A phenylalanine on one of the target's helices, right beside an arginine, offered a binder a broad aromatic ring to lean on. Around it lay further hydrophobic side chains and a scattering of charges. The target was a DUF4154 domain-containing protein from Thioflexithrix psekupsensis, or possibly one domain of it, and the binder was a 64-residue minibinder with two helices. All structures and binding outcomes described here were computed, and none was measured.

Target sequence: MSQVSDDYFLKSTFLLNLVRFIEWPDEPMPKPEPLYFCFFGNDSFGTALDNIREKTVRGRELIIRKNIAFFEIKTCHLLFIDASKKEELNSILEATANYPILTVGDTPDFASAGGLVNLINYQGRIMLEINIDAAQRTQLRISSRLLSLARLIEEKRSQ

Starting binder: INFELFIDQMREFFLAFKEDEREESDGDDDEVEEEIEEAKENLKEFIRRIRRLYRRRLRRRRRR

Computed backbone of the complex, before any changes:
């Protein structure tokens, strides 16, 4: 008998592992500055984020930011864009396009709309989708191993 | 999301990450092999911790 899953607990754990494949361009050695995980929109994760508090990635402390304003999204290293921001998605992606920000969503059209990484439940697994066009534009270094684990999505252009 | 499939997926990601580190290293093969074995033990600890936390969350949700 299958158990009721806590999808946001699993997604929070996935996010922690995902960033191990990502390098930000301005990272000194040692890594004294924190990594900011920002959750923009309704707080769907809730207490699931307690699972990843107080963790480190390559020596950087992980700091969770919720309830941020639109003008604060540029300060984030990872920006999870909640489904509640669907109507603002294009504006958010435009505002972050020239910054080394890992944009993450979990809605069906997120990657094709220009989001960098999408987390979809498919057949009981988290399907990792990566927008290949956004990946080519980003200032982030994305491991080829991560790309091999992902479904590569072409960005849909409005023409 | 099925928890056991998620755990399998975490193993896949962990192994992929260690392969990525190995290919970037041109160091001693014995030293790399020791790091891989240590990493496998850390993965076992990680999985045990996640299973315990996940079961605890499911129990709390059923009480509500």
């Amino acid at each position: 008998m299958s158990q009721v899953s806590d999808d946001y607990f699993l997604k929070s754990t996935f996010l922690l592992n995902l960033v191990r494949f990502i390098e930000w361009p301005d990272e000194p050695m040692p890594k004294p500055e924190p990594l900011y995980f920002c959750f923009f929109g309704n707080d769907s994760f809730g207490t699931a984020l307690d699972n990843i508090r107080e963790k480190t990635v390559r020596g950087r402390e992980l700091i969770i930011r919720k309830n941020i304003a639109f003008f604060e999204i540029k300060t984030c290293h990872l920006l999870f864009i909640d489904a509640s921001k669907k109507e603002e998605l294009n504006s958010i992606l435009e505002a972050t396009a020239n910054y080394p920000i890992l944009t993450v969503g979990d809605t069906p059209d997120f990657a094709s709309a220009g989001g960098l990484v999408n987390l979809i439940n498919y057949q009981g697994r988290i399907m990792l989708e990566i927008n290949i066009d956004a990946a080519q534009r980003t200032q982030l270094r994305i491991s080829s191993r991560l790309l091999s684990l992902a479904r590569l999505i072409e960005e849909k252009r409005s023409q | 999301i099925n928890f056991e499939l998620f755990i399998d997926q975490m193993r896949e990601f962990f192994l992929a990450f260690k392969e990525d580190e190995r290919e970037e290293s041109d160091g001693d093969d014995d030293e790399v092999e020791e790091e891989i074995e240590e990493a496998k033990e850390n993965l076992k600890e990680f999985i045990r911790r996640i299973r315990r936390l996940y079961r605890r969350r499911l129990r709390r949700r059923r009480r509500r």

That phenylalanine was the target's Phe21. The binder's first helix ran past it and the target's Phe14, while the second lay over the target's Phe9 and Thr13. Each step made one or more substitutions in the working design, the best binder found up to then, and was judged against it.

The first step was R57Y. In the binder's second helix, Arg57 had formed a salt bridge with the target's Asp6, hydrogen-bonded to Thr47 and packed on Phe9 and Ala48. Predicted binding was improved, and this became the working design. The tyrosine lay against the target's Asp6 and Phe9 and hydrogen-bonded to the backbone of Ser5 and Asp6, while the binder's Arg60 paired with the target's Asp50. Together these may have outweighed the lost contacts.

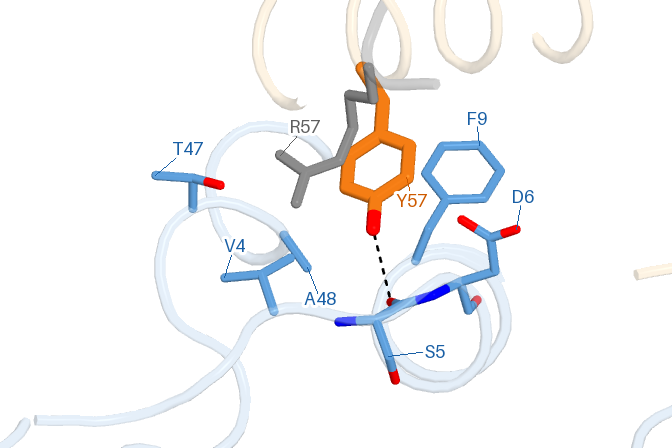
R57Y near the target's Ser5, Asp6 and Phe9, with the old side chain gray, the new one orange and target residues blue. The close-ups each come from a single predicted structure, whose polar contacts are dashed; only those that persist from model to model count as bonds in the text.

A16G removed a first-helix methyl group that had touched the target's Phe21 and Leu149. The modelled interaction got weaker, with no reliable placement of the binder. Glycine offers no side chain for packing and tends to loosen helices, and either could have mattered.

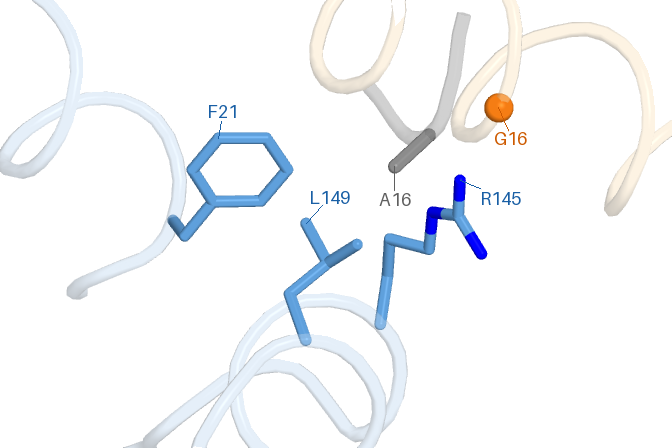
A16G beside the target's Phe21, Arg145 and Leu149.

Next door, F17Q replaced a ring that had rested on the target's Arg20 and Phe21. The substitution was predicted to be neutral and was not kept. Glutamine reached the same residues, suggesting that an aromatic ring was not essential here.

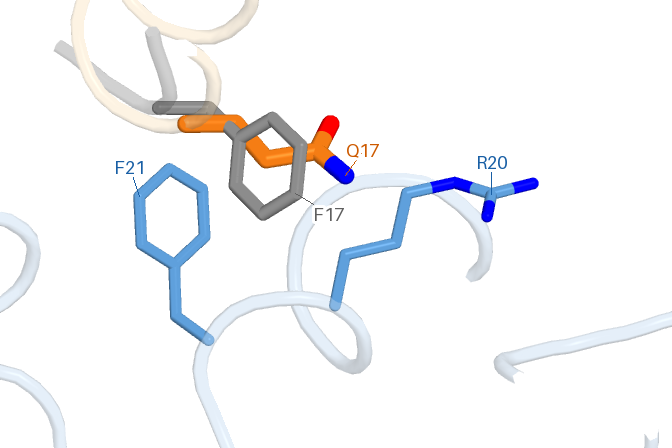
F17Q with the target's Arg20 and Phe21.

D20N took the charge off a first-helix aspartate that had hydrogen-bonded to the target's Ser143 and leaned on Arg145. Predicted binding was essentially unchanged, so the working design stood. Asparagine kept the Arg145 contact without the hydrogen bond, which apparently contributed little or was offset by small gains elsewhere.

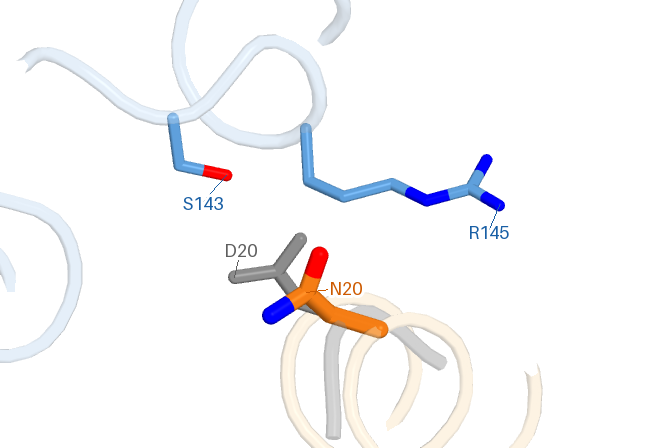
D20N with the target's Ser143 and Arg145.

F13Y, F17E and Y54L came together. The binder's Phe13 had sat among the target's Phe14, Phe21, Leu146 and Leu149, its Phe17 on Arg20 and Phe21, and its Tyr54 on Phe9. The combination was computed to be highly unfavorable, and the binder's position became uncertain. A hydroxyl or carboxylate in hydrophobic surroundings may have been costly, but no single substitution could be blamed.

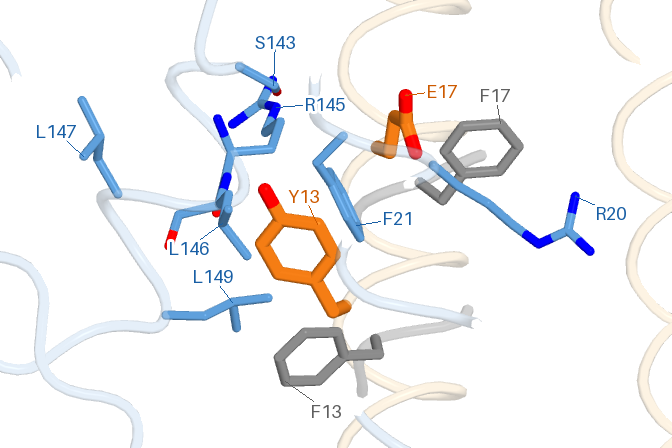
F13Y and F17E, laid onto the earlier design's pose, near the target's Arg20, Phe21, Leu146 and Leu149.

The following step combined F13M, Y57R and R63L. It replaced the same Phe13, the tyrosine lying on the target's Asp6 and Phe9, and a tail arginine with no steady partner. Predicted binding was reduced. Methionine touched the target's Phe14, Asn17, Phe21 and Leu149, and Leu63 found no lasting contact. The restored arginine met only Phe9, and the binder's Arg60 lost its salt bridge, so the cost may have arisen at that end.

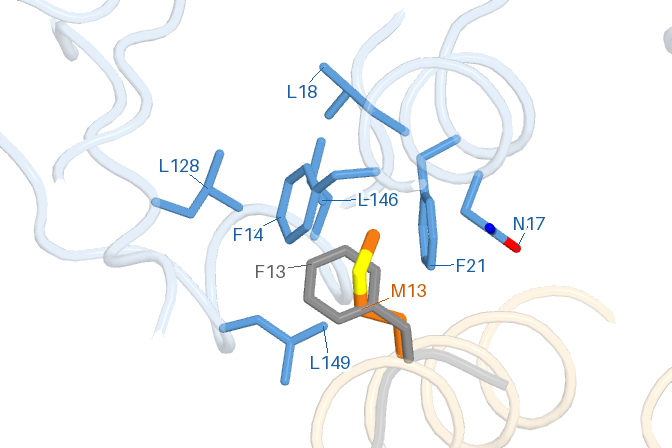
F13M among the target's Phe14, Asn17, Phe21 and Leu149.

E12R, D20E and I50T altered the binder's salt bridge to the target's Arg125, its contact with Ser143 and Arg145, and an isoleucine that grazed Phe9. The set was predicted to be deleterious and gave no trustworthy pose. Placing an arginine opposite the target's Arg125 could have turned attraction into repulsion, though that substitution was not tested alone.

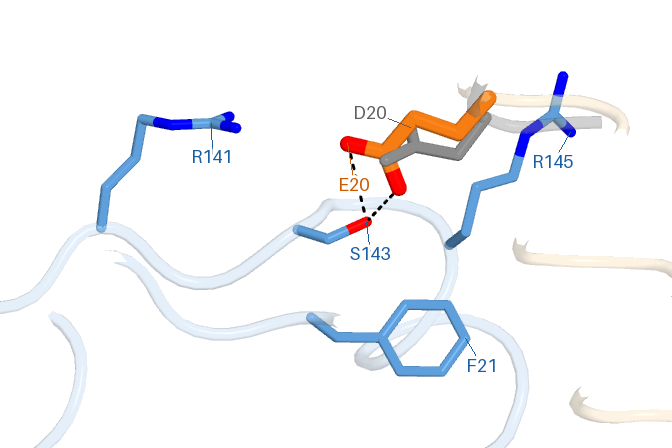
D20E near the target's Arg141, Ser143 and Arg145.

F3V shrank a side chain at the start of the first helix that had only brushed the target's Phe9. The modelled interaction got weaker, and the binder could not be placed with confidence. So faint a contact did not explain the loss.

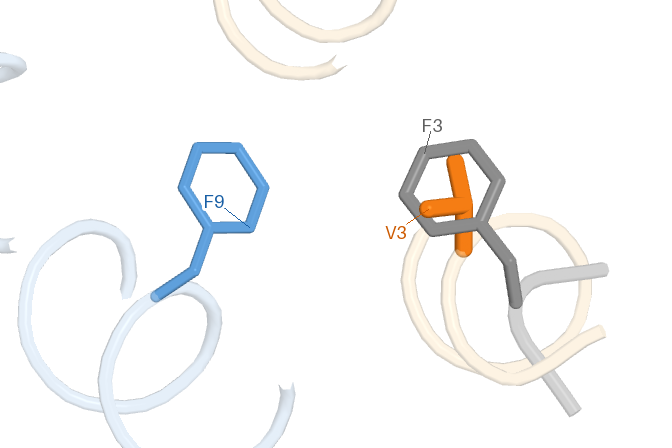
F3V near the target's Phe9.

Then came Q9V, M10W and R63T. The binder's Gln9 had packed on the target's Arg125 and Ile126 and hydrogen-bonded to the Ile126 backbone, its Met10 had touched Phe14, and its Arg63 had no steady partner. Predicted binding was sharply reduced, with no dependable pose. Valine cannot make that side-chain hydrogen bond, and tryptophan may have been too bulky, but their effects could not be separated.

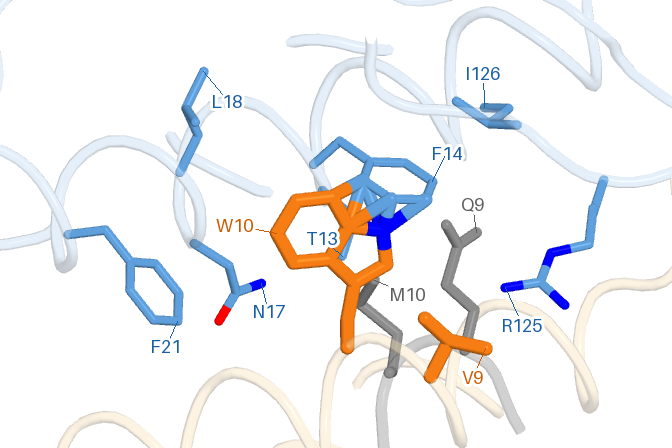
Q9V and M10W near the target's Phe14, Arg125 and Ile126.

F13M returned, now with N42D. Phe13 still occupied the hydrophobic patch around the target's Phe14 and Phe21, while Asn42 in the second helix had no lasting contact. The pair was predicted to be beneficial and entered the working design. Methionine packed on the target's Phe14, Asn17, Leu18 and Phe21, and Asp42 remained unpartnered. A flexible chain may have fitted the patch well, although the earlier loss with F13M showed that the accompanying substitutions mattered.

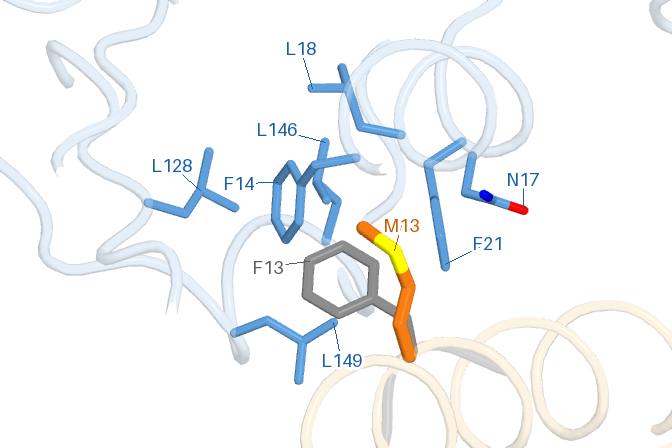
F13M against the target's Phe14, Asn17, Leu18 and Phe21.

F6E, E12Y and R64A followed. The binder's Phe6 had packed on the target's Leu10, Thr13 and Ile126, its Glu12 had paired with Arg125 and touched Leu149, and its terminal Arg64 had no regular contact. The modelled interaction got much weaker, leaving the pose in doubt. Burying a charge and giving up a salt bridge were both plausible causes.

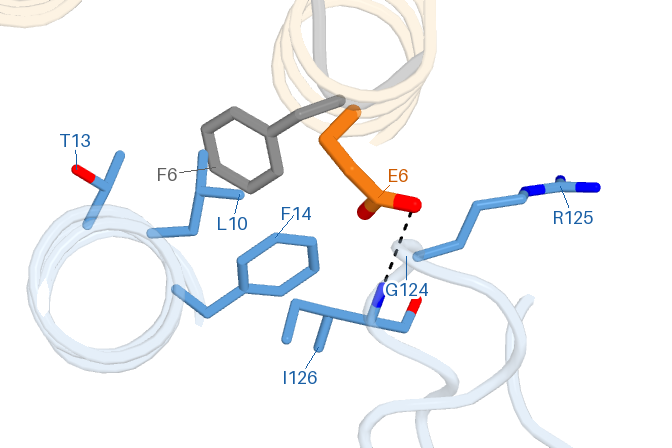
F6E near the target's Leu10, Thr13 and Ile126.

F6N changed that same ring, over the target's Leu10, Thr13 and Ile126, on its own. It was computed to be strongly unfavorable. Asparagine touched the target's Leu10 and Arg125 and hydrogen-bonded to the backbone of Gly124 and Ile126, but no longer packed on Thr13 or Ile126. The binder's Met13 also left the target's Phe21. Hydrogen bonds apparently could not replace hydrophobic bulk, which would fit the result with glutamate too.

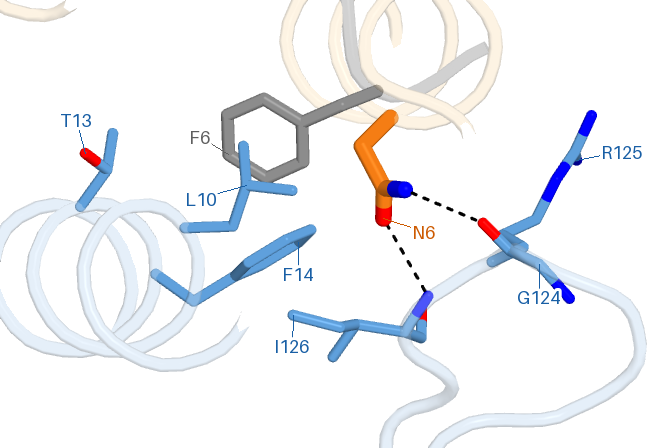
F6N with the target's Leu10, Gly124, Arg125 and Ile126.

A16L, E24K and D30P changed the alanine on the target's Phe21 and two acidic residues without steady target contacts. Predicted binding was improved, and all three were carried forward. The pose shifted: leucine spanned the target's Phe21, Arg145 and Leu149, lysine paired with the target's Glu23, and the binder's Glu35 reached the target's Arg58. Proline made no stable contact. Fuller packing at position 16 would agree with the loss seen for glycine, though credit belonged to the set.

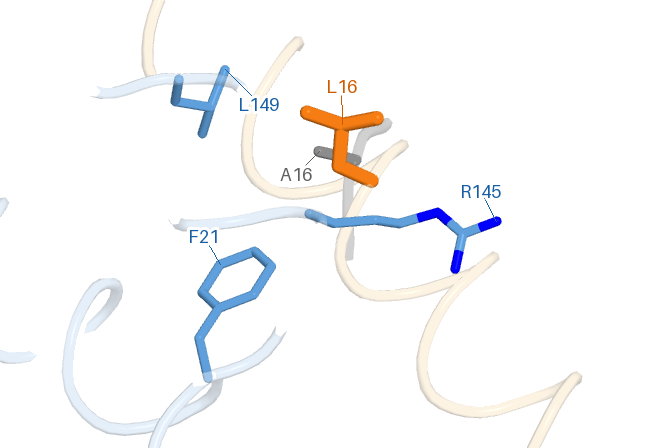
A16L with the target's Phe21, Arg145 and Leu149.

N2S, M10L and F46E came next. The binder's Asn2 had skimmed the target's Gly124, its Met10 had touched Thr13, Phe14 and Asn17, and its Phe46 had covered Phe9 and Thr13. The trio was predicted to be strongly deleterious. In a shifted pose, serine made a backbone hydrogen bond to the target's Gly124, leucine touched only Asn17, and glutamate paired with Lys55. The Arg58 contact vanished. Losing the second helix's hydrophobic support at position 46 was a likely but unproven cause.

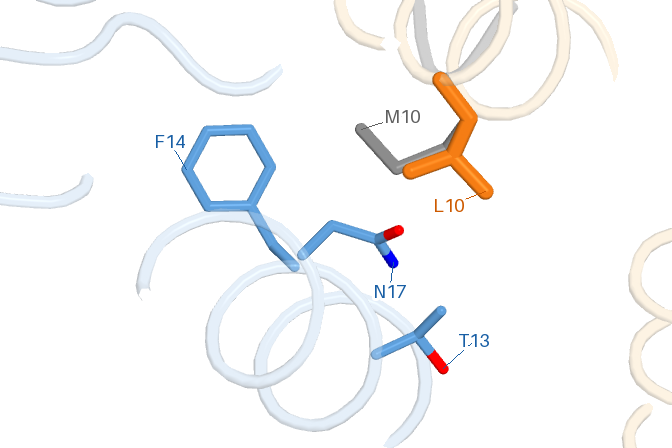
M10L near the target's Thr13, Phe14 and Asn17.

E38P replaced a second-helix glutamate that had hydrogen-bonded to the target's Thr56. The modelled interaction got weaker. Proline had no steady partner, and the binder's Glu12 lost its salt bridge to the target's Arg125. Because proline also distorts helices, the harm may have gone beyond the missing hydrogen bond.

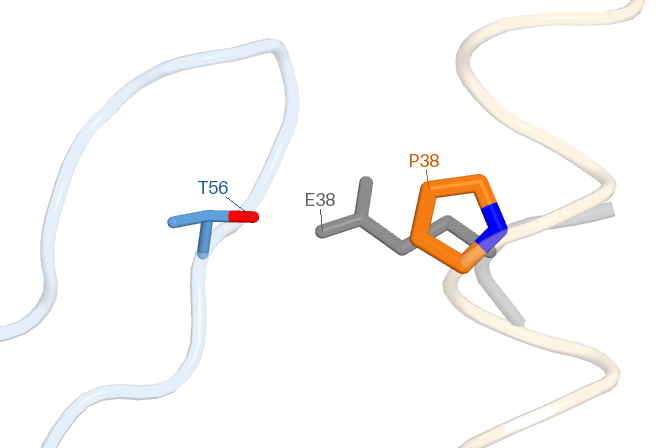
E38P beside the target's Thr56.

M10L was then joined by R49A and Y57R. The binder's Met10 still touched the target's Thr13, Phe14 and Asn17, its Arg49 hydrogen-bonded to Asn51, and its Tyr57 no longer held a steady contact. The combination was computed to be favorable and was kept. Leucine packed on the target's Thr13, alanine grazed Phe9, and arginine regained the Asp6 salt bridge. The binder's Phe46 left the target's Phe9 and reached Leu16 and Asn51, perhaps using room freed by Arg49. M10L and Y57R had each appeared in an unfavorable set, so their value probably depended on context.

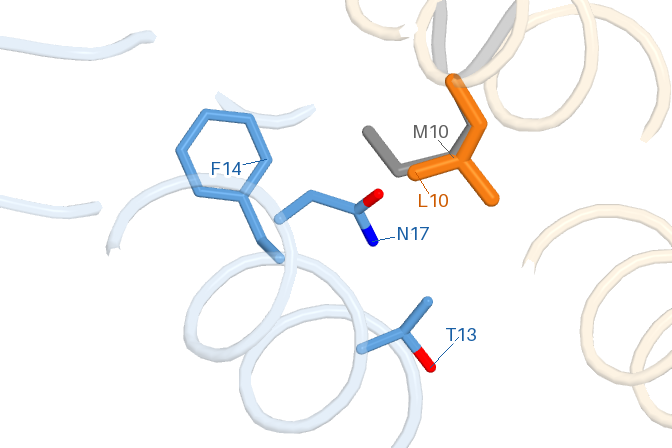
M10L with the target's Thr13, Phe14 and Asn17.

That design was the best overall, with a confidently modelled interface and predicted binding greatly improved over the start. It carried M10L, F13M, A16L, E24K, D30P, N42D and R49A, with position 57 back to arginine.

Final binder: INFELFIDQLREMFLLFKEDEREKSDGDDPEVEEEIEEAKEDLKEFIRAIRRLYRRRLRRRRRR

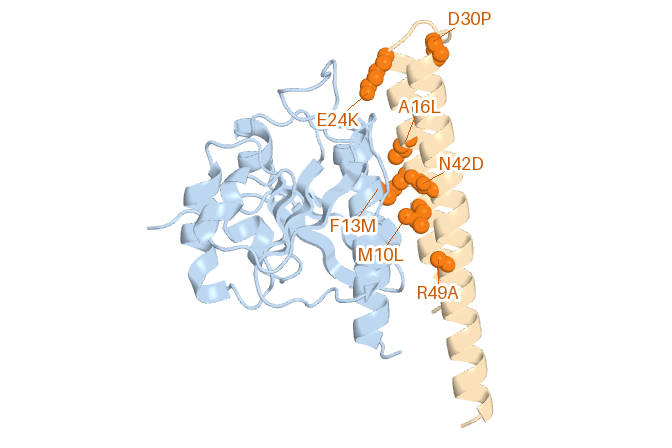
The final complex, with the target pale blue, the binder pale orange and side chains that differ from the start as orange spheres.

For this target, the predictions favor a hydrophobic core edged with complementary charges. The clearest preference is for a large nonpolar side chain at binder position 6, over the target's Leu10, Thr13 and Ile126. Methionine at 13 and leucine at 16 suit the surface around the target's Phe21, while 17 accepts phenylalanine or glutamine. With less direct support, the predictions favor glutamine at 9 for the target's Ile126 backbone, methionine or leucine at 10, and phenylalanine at 46.

At the edge, the best model has acidic binder residues 19, 20 and 23 facing the target's Arg145, and 42 and 45 facing its Lys55, although the charge at 20 seemed dispensable when tested. The binder's Glu38 meets the target's Thr56, its Lys24 the target's Glu23, and its Arg57 the target's Asp6, where tyrosine served in an earlier pose. The predictions argue against polar residues at 6, valine at 3, glycine at 16 and proline at 38, and more tentatively against replacing Glu12 or putting an acid at 46.